Scientist: An asparagine sits where a loop enters a helix on our target, a RelE/ParE family toxin from a Capnocytophaga type II toxin-antitoxin system, and the starting nanobody hydrogen-bonds to both its backbone and its side chain.

The target is: MWDVRWSFEAESQYIDILSFWIEHNFSNTYSQKIMKAVEEAEETLSQNPYIAEEKEDCKNGIYFKYRKIVILRNFSLIYIVREAVEIVAFWDNRQDPQKLEI

The starting nanobody is: QVQLQESGGGLVQAGGSLRLSCAASGSISGFFFATWYRQAPGKQREWVATMFRGGRVTYASSVEGRFTLSRDNAKNTVYLQMNSLKPEDTAVYYCNLWLNSEDYWGQGTQVTVSS

Predicted complex (target, then binder):
Amino acid sequence: MWDVRWSFEAESQYIDILSFWIEHNFSNTYSQKIMKAVEEAEETLSQNPYIAEEKEDCKNGIYFKYRKIVILRNFSLIYIVREAVEIVAFWDNRQDPQKLEI
Amino acid sequence: QVQLQESGGGLVQAGGSLRLSCAASGSISGFFFATWYRQAPGKQREWVATMFRGGRVTYASSVEGRFTLSRDNAKNTVYLQMNSLKPEDTAVYYCNLWLNSEDYWGQGTQVTVSS
Repeated sequence: MWDVRWSFEAESQYIDILSFWIEHNFSNTYSQKIMKAVEEAEETLSQNPYIAEEKEDCKNGIYFKYRKIVILRNFSLIYIVREAVEIVAFWDNRQDPQKLEI
Repeated sequence: QVQLQESGGGLVQAGGSLRLSCAASGSISGFFFATWYRQAPGKQREWVATMFRGGRVTYASSVEGRFTLSRDNAKNTVYLQMNSLKPEDTAVYYCNLWLNSEDYWGQGTQVTVSS
């Protein structure tokens, strides 16, 4: 099984999204639903991180390769495979893609 | 199964301070977030503050600057330090933990702030 790790930036993005929905809803119920779906994705990646196809993109003139899983239709979990599965971003698909940090 | 018990509530004059405790019957080292909610009679439950693993804390705007959320893993306890208390802070305060992929709630502690 693969270790699954979150970068500092990805964990910050994840916590920001969970915080937003707690504040927006005055409840942690939807954030718990997000967390359960992310936990299921983490388990899937620990068993087979190659289930999503590799993609290439360019940000600030730098090309990089990544893989993506969609969570609850609304969130993207961005990762790369090295010695571990490294989650490098987590963002709401309704956010401006130009703000994504990898 | 983990059980949560809030304590530290009571009657206090406006401008005073209280520290609420949320003691768990087992280890809290596996928590993802700890949340305090409050509910005044006849009102909807209101989110107060959340601490995430790694130590990040976010507060409702009504309490930011006055309340501080902290934890002591050795005592399996989460704390809510409440300063500069106002009558509108009067409520039953509930502790919630997301711990080991499970949702746990305490039974609440009453805080009453007199003017």

Colleague: Every structure and outcome here is a computed prediction, untested by experiment. Numbering runs sequentially along each chain, with no antibody scheme.

Scientist: The first candidate is F52H. The nanobody's F52, in CDR2, rests against target I15, L18, S19 and I22. Is the mutation predicted to strengthen or weaken binding?

Colleague: To weaken it. No reliable bound arrangement emerges. Histidine may be too polar for this largely hydrophobic helix face.

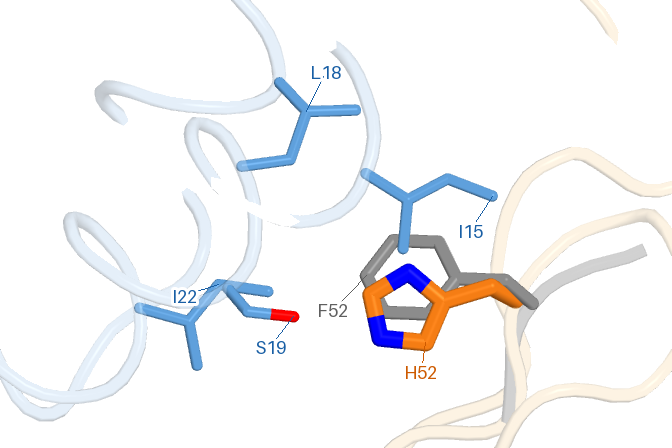
F52H is overlaid on the earlier design's pose, with the old side chain gray, the new one orange and target I15, L18, S19 and I22 blue. Only one of the repeated predictions is pictured each time, with dashes for its possible hydrogen bonds; only those that persist from model to model count as bonds in the text.

Scientist: In CDR1, F33 touches target N28, Q32 and M35. True or false: F33S strengthens binding.

Colleague: False; predicted binding gets much weaker. The nanobody's placement becomes uncertain, perhaps because serine is too small and polar to cover the target's M35.

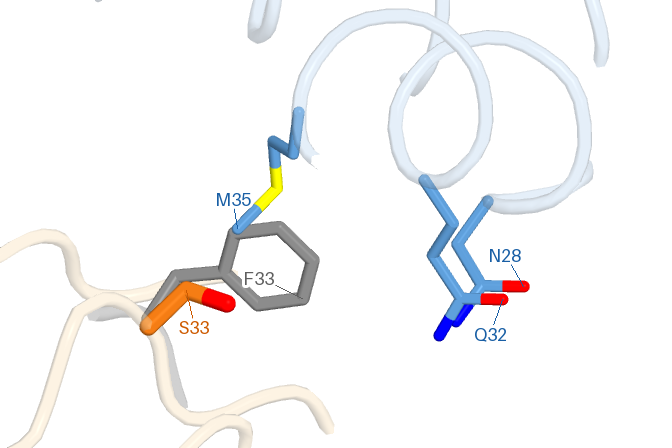
F33S is shown with target N28, Q32 and M35.

Scientist: Its neighbor F32 meets target Y14, L18 and M35. Does F32I represent an improvement?

Colleague: No, a predicted regression, with no dependable contacts to read. Isoleucine branches near the backbone and may not reach far enough.

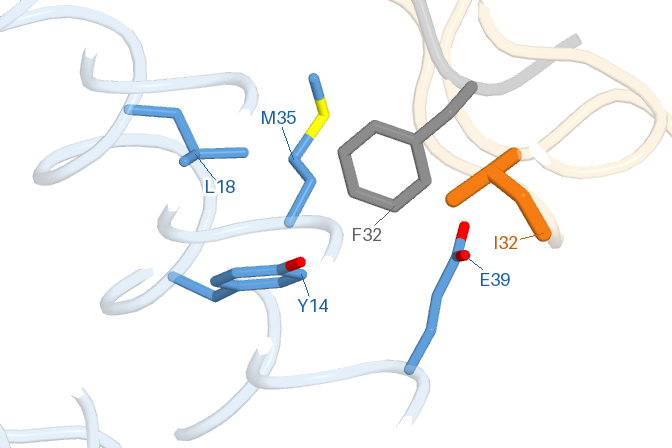
F32I is shown with target Y14, L18, M35 and E39.

Scientist: I need something at least as good as the working design, still our starting sequence. T50 in CDR2 touches target I22. Does T50W clear that bar?

Colleague: No, it is predicted to fall short. The complex has no clear geometry; possibly tryptophan cannot fit where threonine sits.

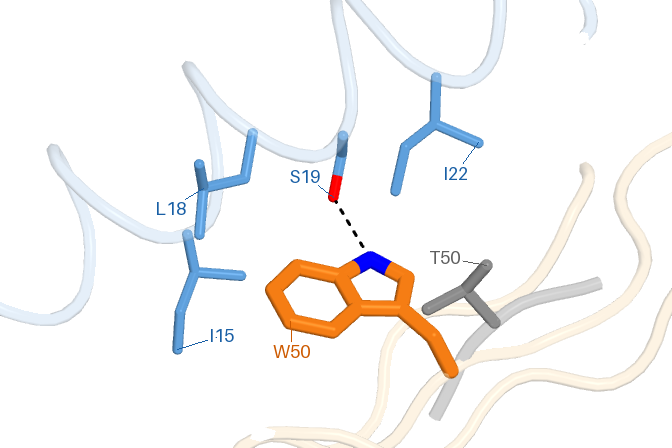
T50W is shown with target I15, L18, S19 and I22.

Scientist: R56 in CDR2 leans on target I15 and forms a salt bridge with D16. I only have budget for improvements. Does R56K qualify?

Colleague: It qualifies; predicted binding goes up sharply, making this the working design. Lysine keeps the bridge and leaves I15, which the nanobody's F32 now touches. A smaller charged group may let the surfaces settle together, though these modest shifts hardly explain so large a gain.

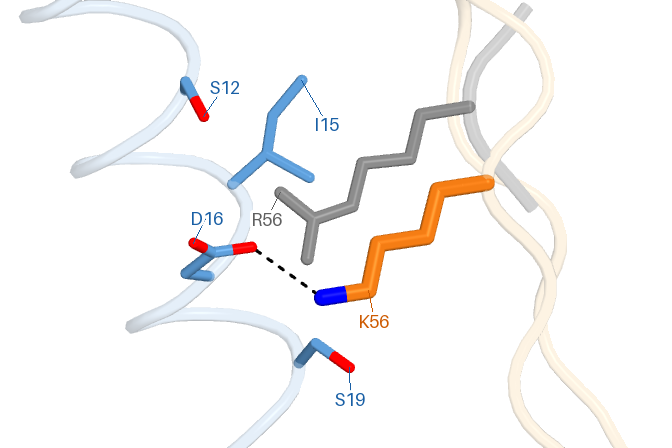
R56K is shown with target S12, I15, D16 and S19.

Scientist: N96 in CDR3 hydrogen-bonds to target N28 and Q32. Is N96S expected to strengthen or weaken binding?

Colleague: To weaken it. Serine makes no lasting contact, probably being too short to replace the amide. The nanobody's T50 gains a hydrogen bond to target N28 and its K56 touches target I15, but that apparently doesn't compensate.

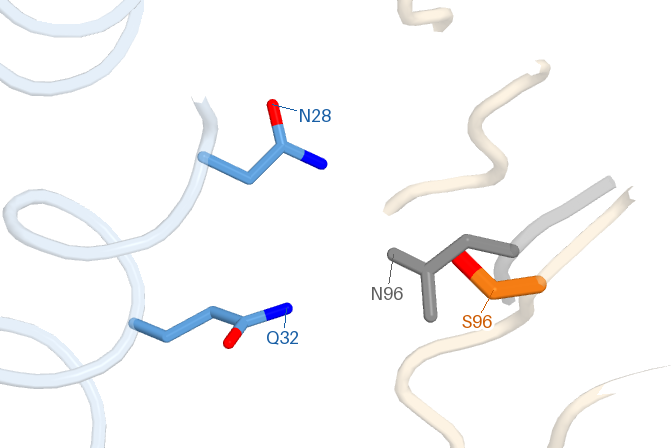
N96S is shown with target N28 and Q32.

Scientist: T58 in CDR2 lies against target E23 and hydrogen-bonds to it. True or false: T58I strengthens binding.

Colleague: True, modelled binding improves, and T58I joins R56K in the working design. Isoleucine gives up the hydrogen bond but spans target S19, I22 and E23, while the nanobody's K56 gains a hydrogen bond to S19. Broader nonpolar coverage of the helix likely outweighs the lost bond.

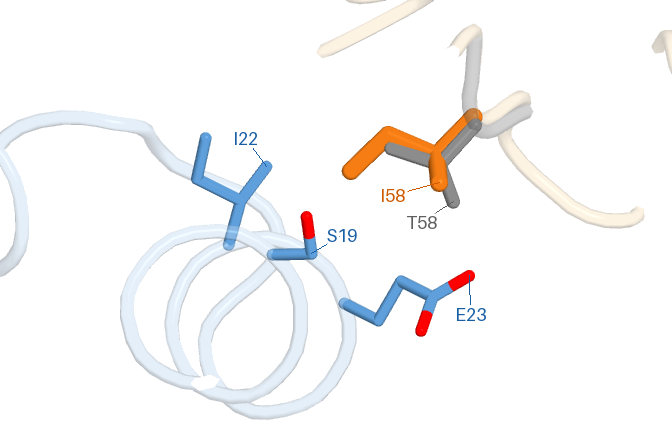
T58I is shown with target S19, I22 and E23.

Scientist: F32 now contacts target Y14, I15, L18 and M35. Is F32W an improvement?

Colleague: No, a large predicted regression. Tryptophan keeps those contacts except L18. The nanobody's F33 also loses target I22, and its R53 loses a salt bridge to target E11. The bulkier ring may push its neighbors out of position.

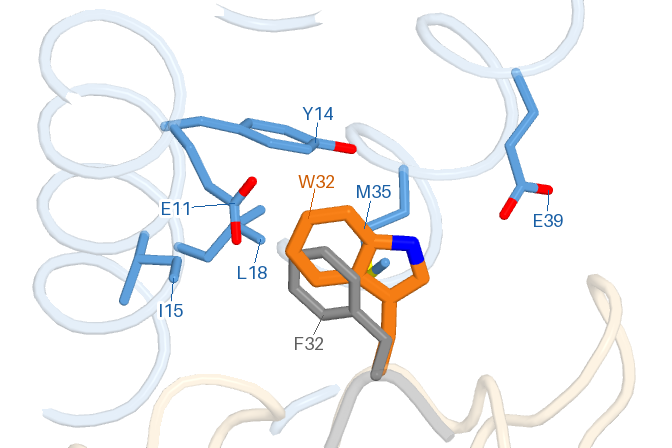
F32W is shown with target E11, Y14, I15, L18, M35 and E39.

Scientist: K56 pairs with target D16 and hydrogen-bonds to S19. Is K56T at least as good as the working design?

Colleague: No, its computed binding falls short. Threonine holds no consistent contact with the target. Reaching the negative D16 seems to take both length and positive charge.

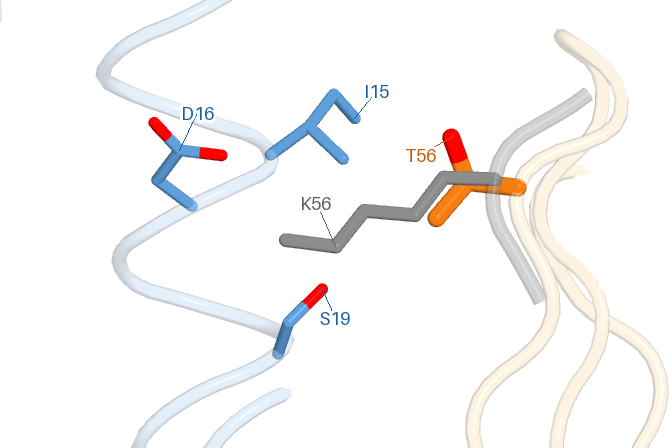
K56T is shown with target I15, D16 and S19.

Scientist: F52 still covers target I15, L18, S19 and I22. If I pay only for improvements, does F52Y qualify?

Colleague: It doesn't; predicted binding drops steeply. Tyrosine retains only I15. The nanobody's F33 loses target Q32, and its K56 loses the bond to target S19. The added hydroxyl may be hard to bury here, displacing the ring.

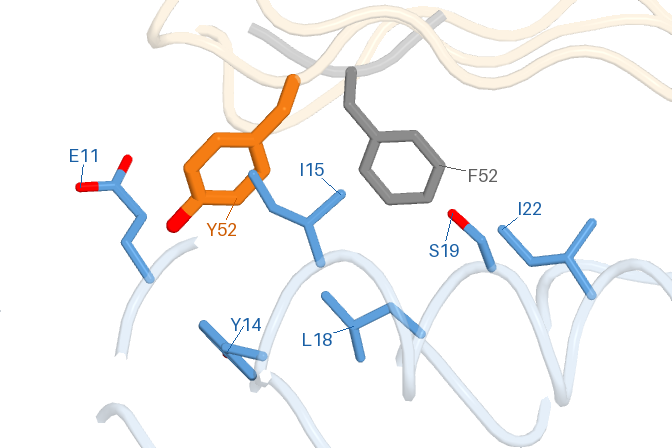
F52Y is shown with target E11, Y14, I15, L18, S19 and I22.

Scientist: F33 currently touches target I22, N28, Q32 and M35. Is F33M predicted to strengthen or weaken binding?

Colleague: To strengthen it, so F33M enters the working design. Methionine touches just N28 and M35, and the nanobody's K56 trades its bond to target S19 for contact with I15. The contacts alone don't explain the gain. A flexible nonpolar chain may fit more comfortably than a ring while supplying bulk that serine lacks.

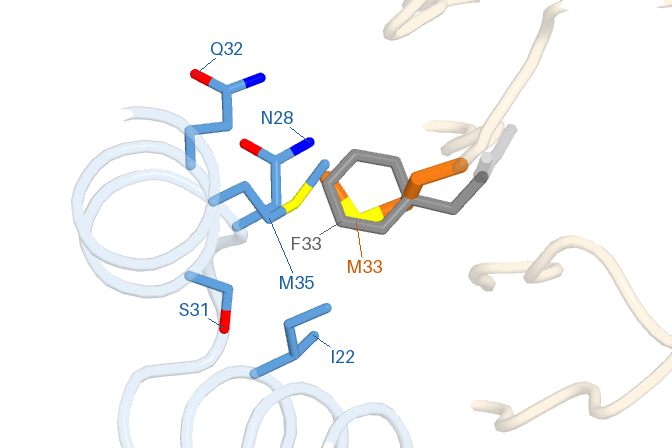
F33M is shown with target I22, N28, S31, Q32 and M35.

Scientist: Next door, F32 sits against target Y14, I15, L18 and M35. True or false: F32M strengthens binding.

Colleague: False; predicted binding is essentially unchanged, so F32 stays. Methionine keeps Y14 and M35, and the nanobody's K56 regains its bond to target S19. A long, pliable side chain seems an adequate substitute for the ring.

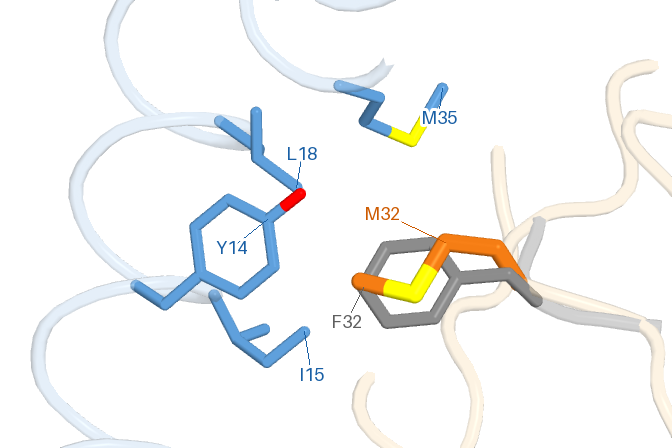
F32M is shown with target Y14, I15, L18 and M35.

Scientist: F52Q replaces the ring lying across target I15, L18, S19 and I22. Does this candidate represent an improvement?

Colleague: No, a severe regression in the prediction, with no trustworthy placement on the target. As with histidine, a polar group probably suits those aliphatic side chains poorly.

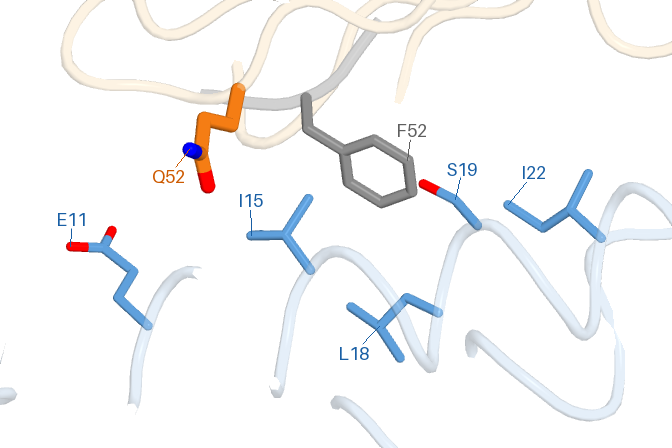
F52Q is shown with target E11, I15, L18, S19 and I22.

Scientist: F32Y adds a hydroxyl to the ring touching target Y14, I15, L18 and M35. I need it at least to equal the working design. Does it?

Colleague: Yes, it is predicted to match it, though without a gain F32 stays. Tyrosine keeps Y14, I15 and M35, loses L18 and hydrogen-bonds to target E11. Finding a partner for the hydroxyl may offset the lost packing.

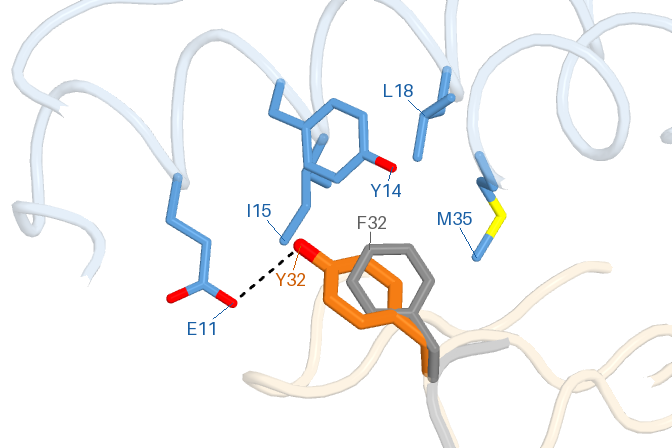
F32Y is shown with target E11, Y14, I15, L18 and M35.

Scientist: F52W enlarges the ring facing target I15, L18, S19 and I22. Does it qualify for my improvements-only budget?

Colleague: It doesn't; computed binding is flat. Tryptophan preserves those contacts and adds a hydrogen bond to S19. The nanobody's M33 picks up target Q32, while its K56 lets go of target I15. This patch apparently accepts a larger aromatic face without rewarding it.

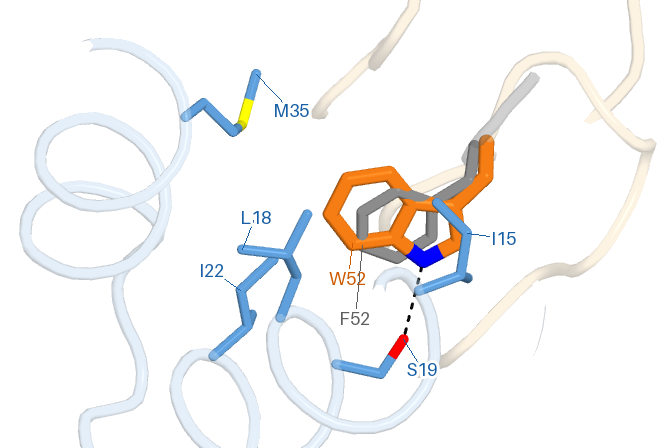
F52W is shown with target I15, L18, S19, I22 and M35.

Scientist: S101 in CDR3 hydrogen-bonds to target E39. Is S101R predicted to strengthen or weaken binding?

Colleague: Neither; predicted binding stays about the same. Arginine rests against E39 without forming a salt bridge, so a nearby opposite charge seems insufficient by itself.

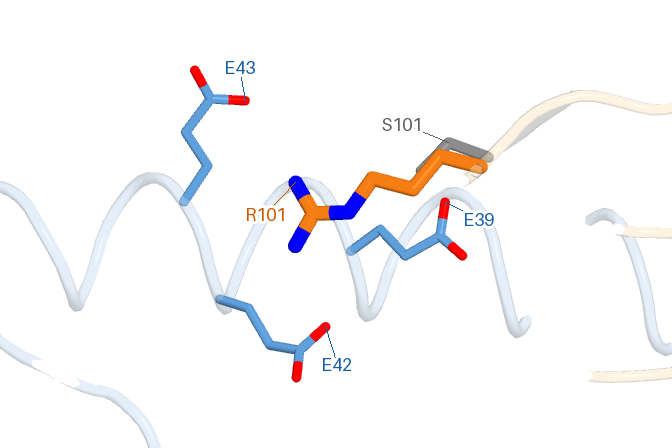
S101R is shown with target E39, E42 and E43.

Scientist: S101A removes the hydroxyl from that serine bonded to target E39. True or false: it strengthens binding.

Colleague: False; modelled binding is essentially unchanged, and S101 stays. Alanine hydrogen-bonds to E39 through its backbone, which suggests the side chain matters little here.

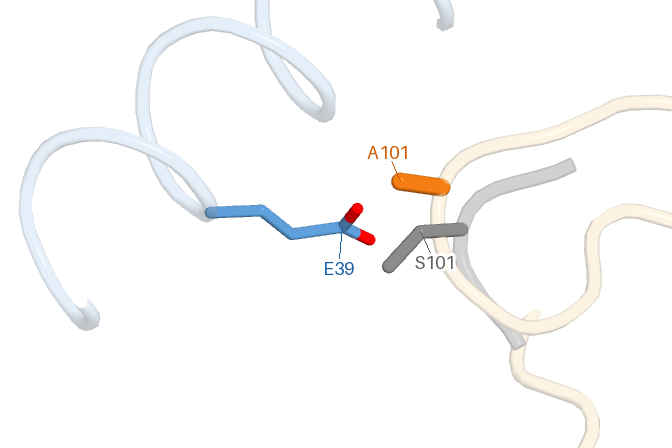
S101A is shown with target E39.

Scientist: Which design comes out best overall?

Colleague: The one carrying F33M, R56K and T58I. It is predicted to bind far better than the start, with a confidently modelled interface.

Its sequence is: QVQLQESGGGLVQAGGSLRLSCAASGSISGFFMATWYRQAPGKQREWVATMFRGGKVIYASSVEGRFTLSRDNAKNTVYLQMNSLKPEDTAVYYCNLWLNSEDYWGQGTQVTVSS

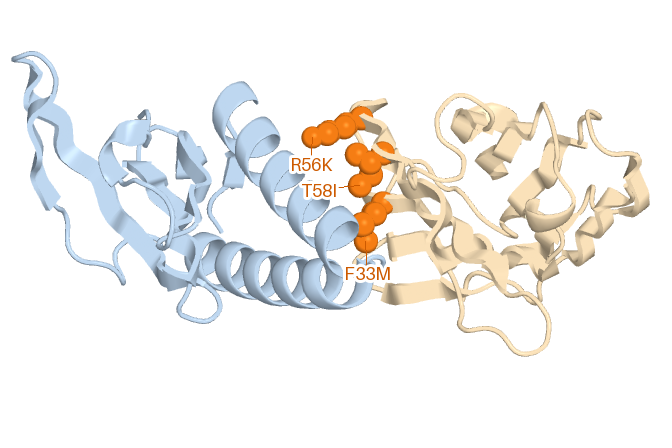
The whole final complex shows the target in pale blue, the nanobody in pale orange and the side chains changed by F33M, R56K and T58I as orange spheres.

Scientist: So what does this target want from a binder?

Colleague: The predictions favor well-fitted nonpolar side chains over the target's helical patch of Y14, I15, L18, I22 and M35. On the nanobody, that means phenylalanine or tryptophan at 52; phenylalanine, tyrosine or methionine at 32; methionine at 33; and isoleucine at 58.

Around that core they favor lysine at 56 opposite target D16, and asparagine at 96 bonding to target N28 and Q32. Position 101 tolerates both substitutions tried. The nanobody's T35, Y37, W47, R53, W98 and D103 also make contacts, but no candidate tests them.

The predictions argue against histidine, glutamine or tyrosine at 52, isoleucine or tryptophan at 32, tryptophan at 50, and short polar replacements at 33, 56 or 96. Fit appears to matter more than sheer size, and a hydroxyl tolerated on one ring can be costly on another.